Scientist: The target is an Activator of Hsp90 ATPase-like protein from Bacteroidota, possibly just one domain of it. The site is a patch of strands and neighboring loops, and the binder is an 88-residue miniprotein.

Target sequence: MKNQDFTSTILVDKTPAEAFNAIQNFRGWWSEDIEGETDQLGETFFYHYQDIHLCKIKLVEKIQDQKLVYQVLANEFSFTQDKTEWVNTKMIFEISKEGEQTKVKLTHEGLTPKDECYNICNDAWTGFIQNSLKSLINTGKGQPNPKDGTNEINAENIKKWNIAN

Starting binder: MTNEELLEVAKIIVIIVDIATKYLERVKPFNPKDVQDEINLYLLRLDYHETIANNKIKDKNYDFTDKRARDFAKLIKQLIKFDKEKIQ

Predicted structure:
């Protein structure tokens, strides 16, 4: 069970506080098409990507500079038969010092290879965490998907998985 | 659309959902998860549009259609929630 959940880990050259703040700024690394509050405990936001993905997410745990837990309350995928596979899953960000660097680990609890969406979500998360979030933390500039378009990360996934759009 | 017209649309939607659910029970093995999932997807879309409208109103960057969208989404969500509670 614990070895089946999606995970992605990066090492960054900024403090835990800087990583903590950057993660909460989803508009800076995940999508510019986000409606709502992403950094207030107990508040919700919507992530939206064209006709492909709409979900509602709540910040349910916030431990300063150490941990952020987001719970998916509702979800719709265009590319799966069960469009709601993310519902009740959790996006768990853990932050710790590792020598002179900061370690950031995302675990998407409940996102496992048994899910129809897994391969597409794995590739998308890997691209956004390893490239976009890492760059946002280290340089102040990420690669979020634009509000009215498709960035390179999403374009590669659309092409690779032949996602109807 | 007037408030009366919105209420009539909402009543029709509730009736359609009720009829579809009962038909599925009669024609083949009922799978309430499939029907509930469809309802939850509509609720997600309504919630999303309501939130957009509310934020435009809060930011004072709105027109009358934003207020109507908010009121419509809120009304339909309340009707769906009421029907789910009666089923339980």
């Amino acid at each position: 069970m614990k070895n089946q959940d999606f995970t992605s880990t990066i090492l960054v050259d900024k403090t835990p506080a800087e990583a903590f703040n950057a993660i909460q700024n989803f508009r800076g690394w995940w999508s510019e098409d986000i409606e709502g509050e992403t950094d207030q405990l107990g508040e919700t936001f919507f992530y939206h990507y064209q006709d492909i993905h709409l979900c509602k997410i709540k910040l349910v745990e916030k431990i300063q500079d150490q941990k952020l837990v987001y719970q998916v309350l509702a979800n719709e995928f265009s590319f799966t038969q069960d469009k709601t596979e993310w519902v009740n899953t959790k996006m768990i960000f853990e932050i710790s010092k590792e020598g002179e660097q900061t370690k950031v680990k995302l675990t998407h609890e409940g996102l496992t290879p048994k899910d129809e969406c897994y391969n597409i979500c794995n590739d998308a998360w890997t691209g956004f965490i390893q490239n976009s979030l890492k760059s946002l933390i280290n340089t102040g500039k990420g690669q979020p998907n634009p509000k009215d378009g498709t960035n390179e990360i999403n374009a590669e996934n659309i092409k690779k998985w032949n996602i109807a759009n | 659309m007037t408030n009366e017209e919105l209420l009539e649309v909402a009543k029709i939607i509730v009736i359609i959902v009720d009829i579809a659910t009962k038909y599925l029970e009669r024609v083949k093995p009922f799978n309430p998860k499939d029907v509930q999932d469809e309802i939850n997807l509509y609720l997600l879309r309504l919630d999303y549009h309501e939130t957009i409208a509310n934020n435009k109103i809060k930011d004072k960057n709105y027109d009358f259609t934003d207020k109507r969208a908010r009121d419509f989404a809120k009304l339909i969500k309340q009707l769906i929630k009421f029907d789910k509670e009666k089923i339980q």

How do they meet?

Colleague: All structures and outcomes here are computed, so every statement about binding is a prediction from a modeled interface. The binder uses its second helix. Its L44, D47, Y48 and T51 surround target F46, with L44 also touching target L54, A74 and N75. Binder L41 and R45 reach target E76, while I52 and N55 lie against target E35.

Scientist: What does K33E/Y48E do to the binder?

Colleague: It is expected to reduce affinity sharply, and no reliable bound arrangement emerges. Binder Y48 rests against target F46, H48 and L54 and hydrogen-bonds to H48, so a charged glutamate probably suits that spot poorly. K33 has no steady contact, though the two effects aren't separated.

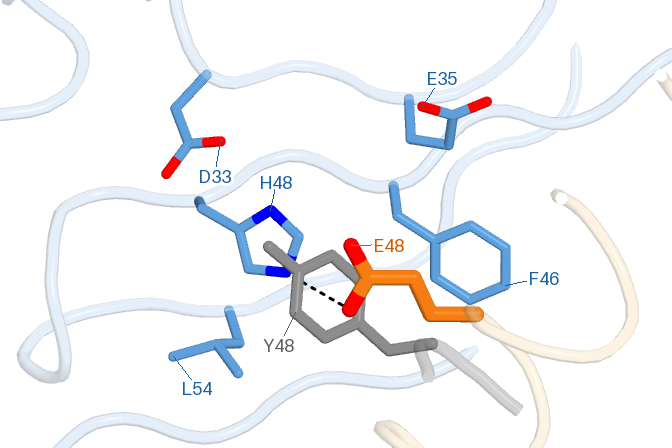
Y48E near target F46, H48 and L54, with the old side chain gray, the new one orange and target residues blue. Throughout, dashed lines are the polar contacts of just the one model drawn; a bond that most other predictions lack is treated as absent in the text.

Scientist: And L44V/T51L?

Colleague: The calculation strongly disfavors it and cannot place the binder with confidence. Both original side chains touch target F46. Valine shortens one and leucine enlarges the other, which may spoil the fit around that ring.

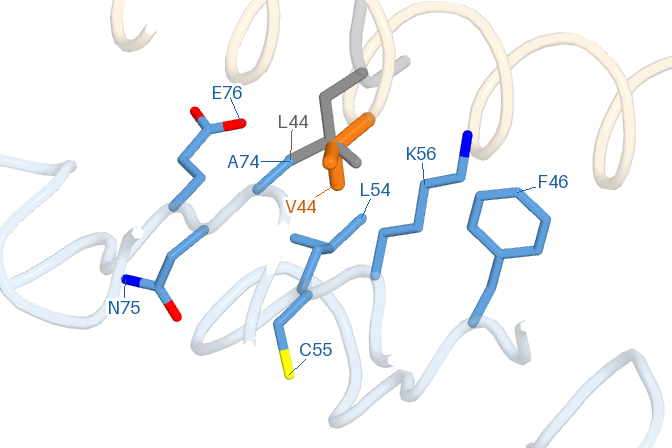
L44V with target residues including F46, L54, A74 and N75.

Scientist: How about Y48F/N55H?

Colleague: That comes out far behind in the prediction, with the pose uncertain. Phenylalanine keeps the ring but lacks the hydroxyl for bonding to target H48, and histidine replaces a hydrogen-bond partner of target E35. Either change could be responsible.

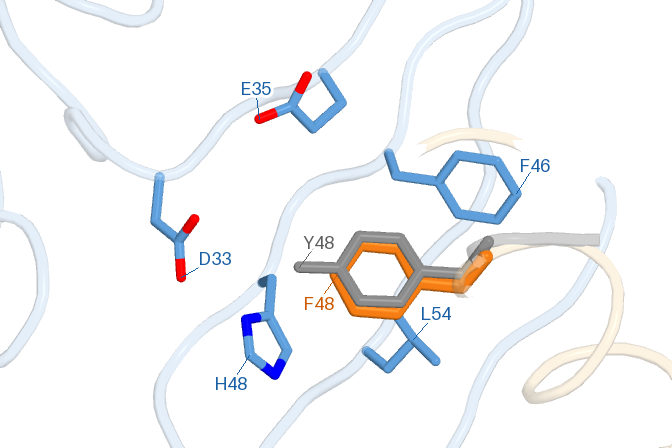
Y48F beside target F46, H48 and L54.

Scientist: What about Y48L alone?

Colleague: It is a much poorer predicted binder, lacking a dependable pose. Leucine is hydrophobic but offers neither a flat ring nor a hydrogen bond, so nonpolar bulk alone seems insufficient against target F46 and H48.

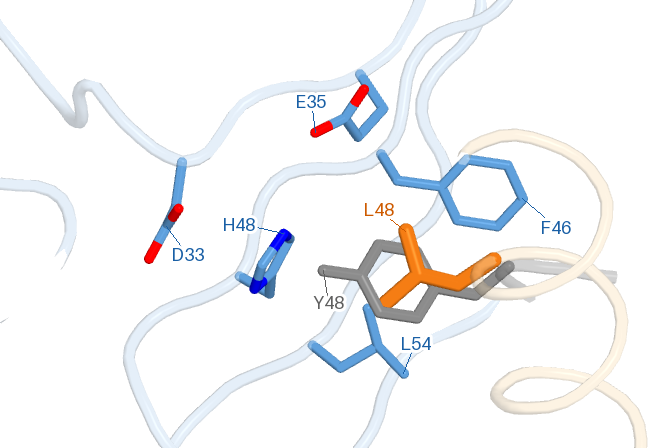
Y48L with target F46, H48 and L54 nearby.

Scientist: And K33S/Y48T?

Colleague: This is computed to be highly unfavorable, and the docking is unresolved. Threonine has a hydroxyl but is probably too short to span target F46, H48 and L54 as tyrosine does. Serine replaces a lysine with no lasting target contact.

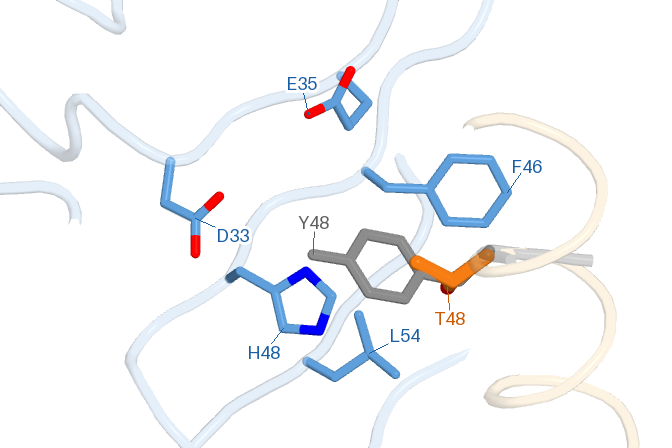
Y48T facing target F46, H48 and L54.

Scientist: What happens with D47I?

Colleague: Predicted affinity falls steeply, and the binder finds no convincing position. Its D47 touches target F46 and forms a salt bridge with target K56. Isoleucine cannot pair with that lysine, which suggests the charge matters.

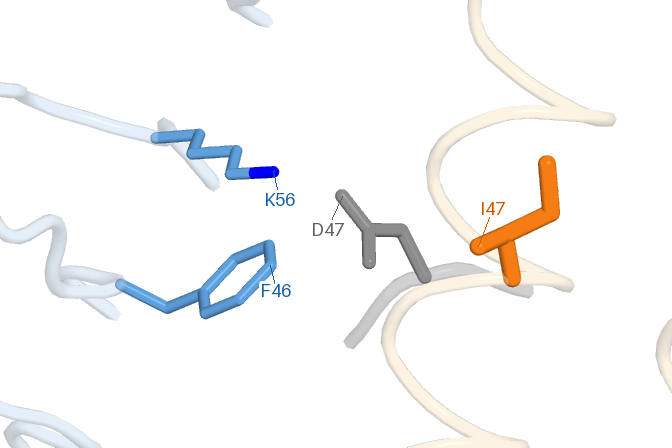
D47I laid onto the earlier design's pose, near target F46 and K56.

Scientist: How does T51I/N55Y fare?

Colleague: It falls far behind in the prediction, without a trustworthy complex. Binder T51 sits against target F46, and N55 hydrogen-bonds to target E35. Both replacements are bulkier, so crowding is possible, but I can't assign it to either.

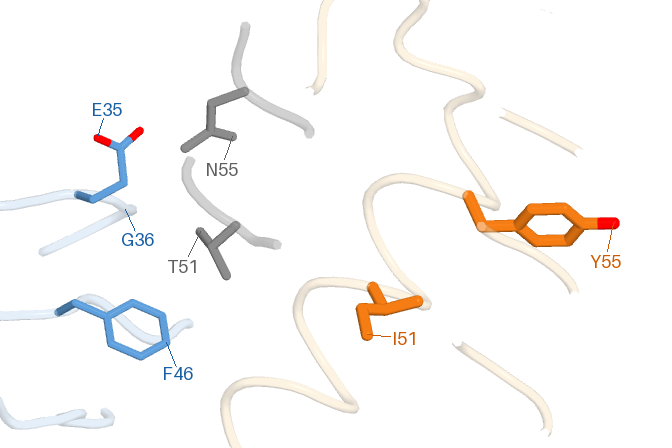
T51I/N55Y laid onto the earlier design's pose, by target E35, G36 and F46.

Scientist: And K33E/D47M?

Colleague: The calculation heavily disfavors it and leaves the placement in doubt. Methionine is more flexible than isoleucine but equally unable to form the salt bridge to target K56. That is a plausible cause, although the charge reversal at binder position 33 could contribute.

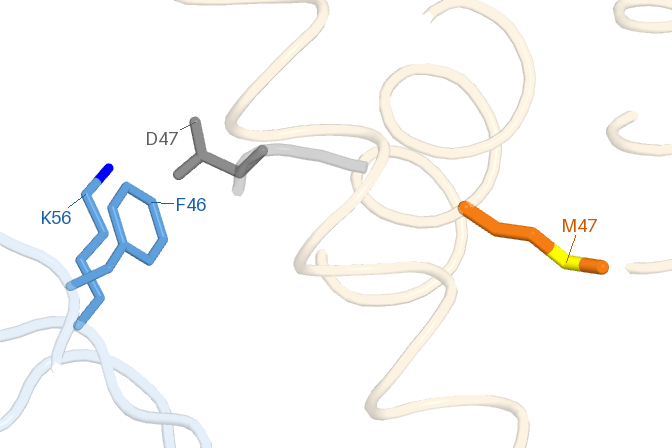
D47M laid onto the earlier design's pose, beside target F46 and K56.

Scientist: What about K33R/N55R?

Colleague: It is expected to enhance affinity and becomes the current lead. Binder R55 still lies against target E35, now with a salt bridge where asparagine made a hydrogen bond. R33 makes no steady contact, so the new charge pair is the likelier explanation, though it isn't isolated.

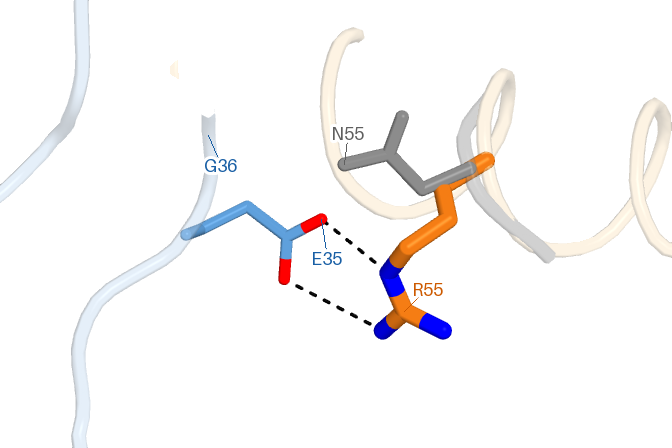
N55R next to target E35 and G36.

Scientist: From that lead, what does D47W/R55E do?

Colleague: It is a far poorer predicted binder, with no settled pose. Tryptophan removes the acid paired with target K56, and glutamate puts a negative charge where arginine paired with target E35. Losing both salt bridges, perhaps with added repulsion, could explain it.

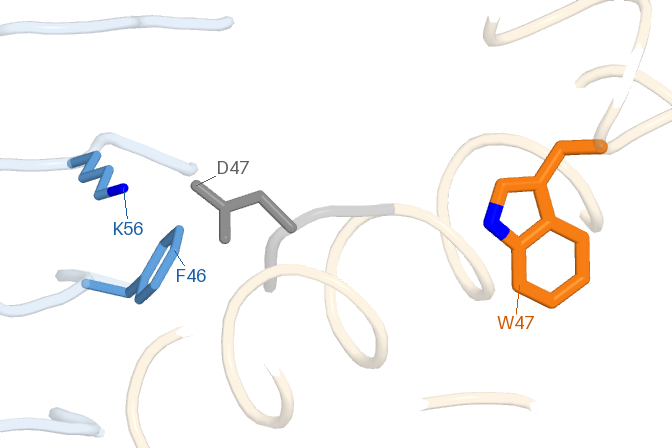
D47W laid onto the earlier design's pose, near target F46 and K56.

Scientist: And L44E/Y48S?

Colleague: That is computed to be very unfavorable, and no clear binding mode remains. Binder L44 and Y48 both cover target F46 and L54. A charge and a small polar side chain would presumably leave that hydrophobic surface poorly matched.

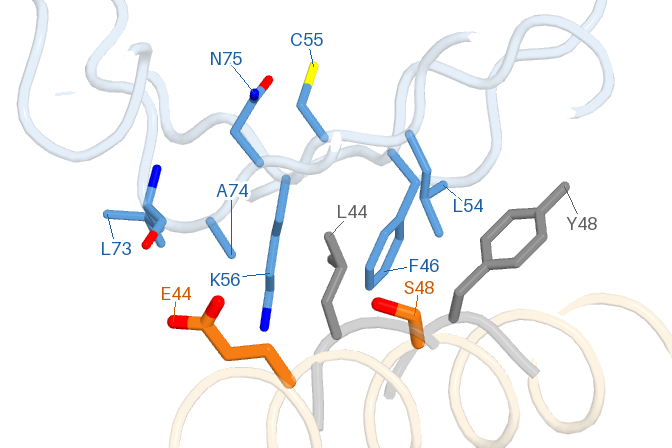
L44E/Y48S laid onto the earlier design's pose, with target residues including F46, L54 and A74.

Scientist: What comes of N31Q?

Colleague: It comes out far ahead in the prediction and is now the current lead. Neither side chain at this binder loop position makes steady target contact. Elsewhere, binder Y62 gains contact and a hydrogen bond with target E35, while binder R68 comes near the like-charged target K147. The effect may be indirect, but the contacts don't show how glutamine produces it.

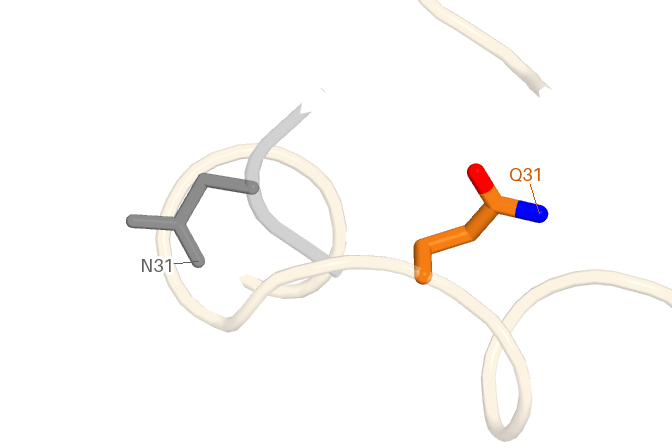
N31Q with the old binder laid onto the new pose and no target residue close enough to draw.

Scientist: How about L44V/R45Q?

Colleague: The calculation disfavors it relative to the current lead. Binder V44 keeps target L54 and A74 but loses F46 and N75. Q45 touches target L54 and has a hydrogen bond to E76 in place of arginine's salt bridge. Shorter reach and lost charge may both contribute. Since this complex holds with valine, the earlier L44V/T51L result may also reflect T51L or the different background.

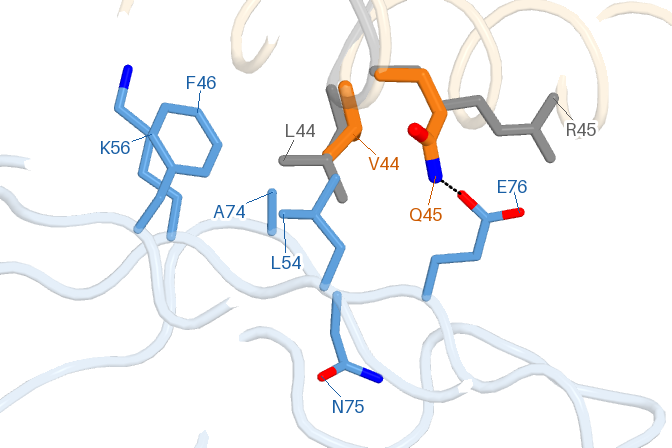
L44V/R45Q among target F46, L54, A74, N75 and E76.

Scientist: And Y62H/R68K?

Colleague: This is a better predicted binder and takes over as the current lead. In a binder loop, H62 keeps the hydrogen bond to target E35 without tyrosine's packing. In the third helix, K68 only grazes target H48, giving up both arginine's salt bridge to target D33 and its closeness to K147. Relieved repulsion might help, but the contacts are mixed and neither change is isolated.

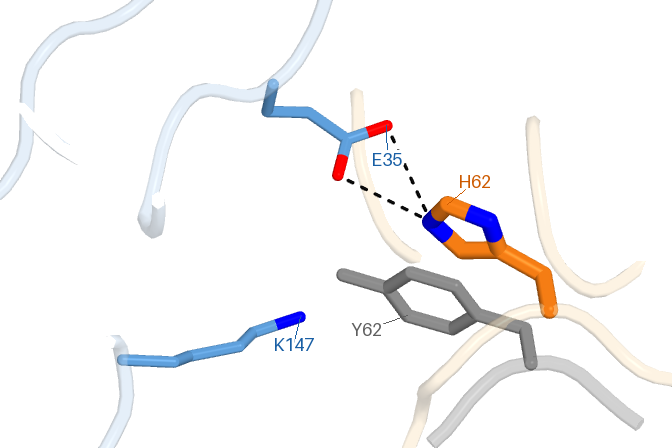
Y62H with target E35 and K147.

Scientist: What does L41I/L44V do?

Colleague: It is expected to reduce affinity, so the current lead stays. Binder I41 touches target E76 and K83 just as leucine does, whereas V44 retains only A74, losing F46, L54 and N75. That points toward valine being too short, though isoleucine may play a part.

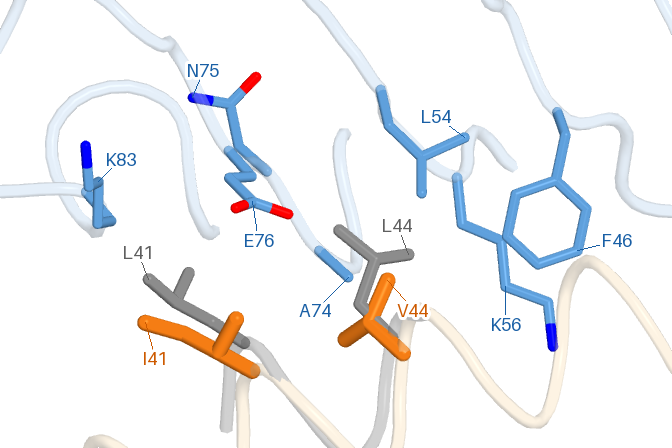
L41I/L44V with target residues including F46, L54, A74, E76 and K83.

Scientist: And L44D/R45G?

Colleague: It comes out far behind in the prediction, with no credible pose. Aspartate brings charge to the hydrophobic patch around target F46 and L54. Glycine removes the salt bridge to target E76 and may also destabilize the binder's helix.

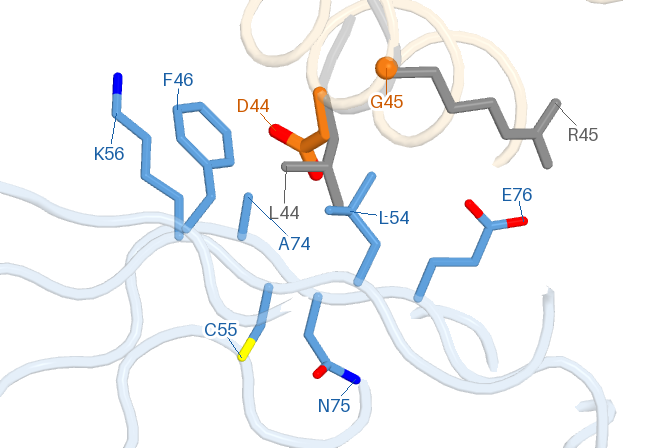
L44D/R45G laid onto the earlier design's pose, near target F46, L54, A74 and E76.

Scientist: Which design is best overall?

Colleague: The one carrying N31Q/K33R/N55R/Y62H/R68K. It is a far better predicted binder than the start, with a confidently modeled interface.

Final binder: MTNEELLEVAKIIVIIVDIATKYLERVKPFQPRDVQDEINLYLLRLDYHETIANRKIKDKNHDFTDKKARDFAKLIKQLIKFDKEKIQ

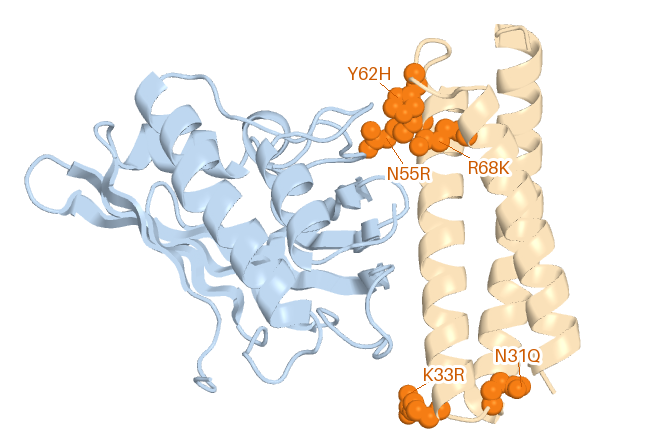
The final complex, with the target pale blue, the binder pale orange and side chains that differ from the start as orange spheres.

Scientist: So what does this target want from a binder?

Colleague: The predictions favor a helix that covers target F46 and L54 with leucine at binder position 44 and tyrosine at 48, the tyrosine also hydrogen-bonding to target H48. Binder T51 adds contact with F46, while L41 and I52 rest against the flanks.

Around that center, they favor complementary charges: binder D47 with target K56, R45 with target E76, R55 with target E35 and E37, and D63 with target K147. Binder H62 adds a hydrogen bond to E35, and glutamine at 31 is favored for reasons the contacts leave open.

They argue against replacing Y48, shortening or charging L44, making position 47 hydrophobic, enlarging T51, removing the charge at 45, or putting an acid at 55. Much of that rests on paired changes, so the clearest warnings are the isolated ones, Y48L and D47I.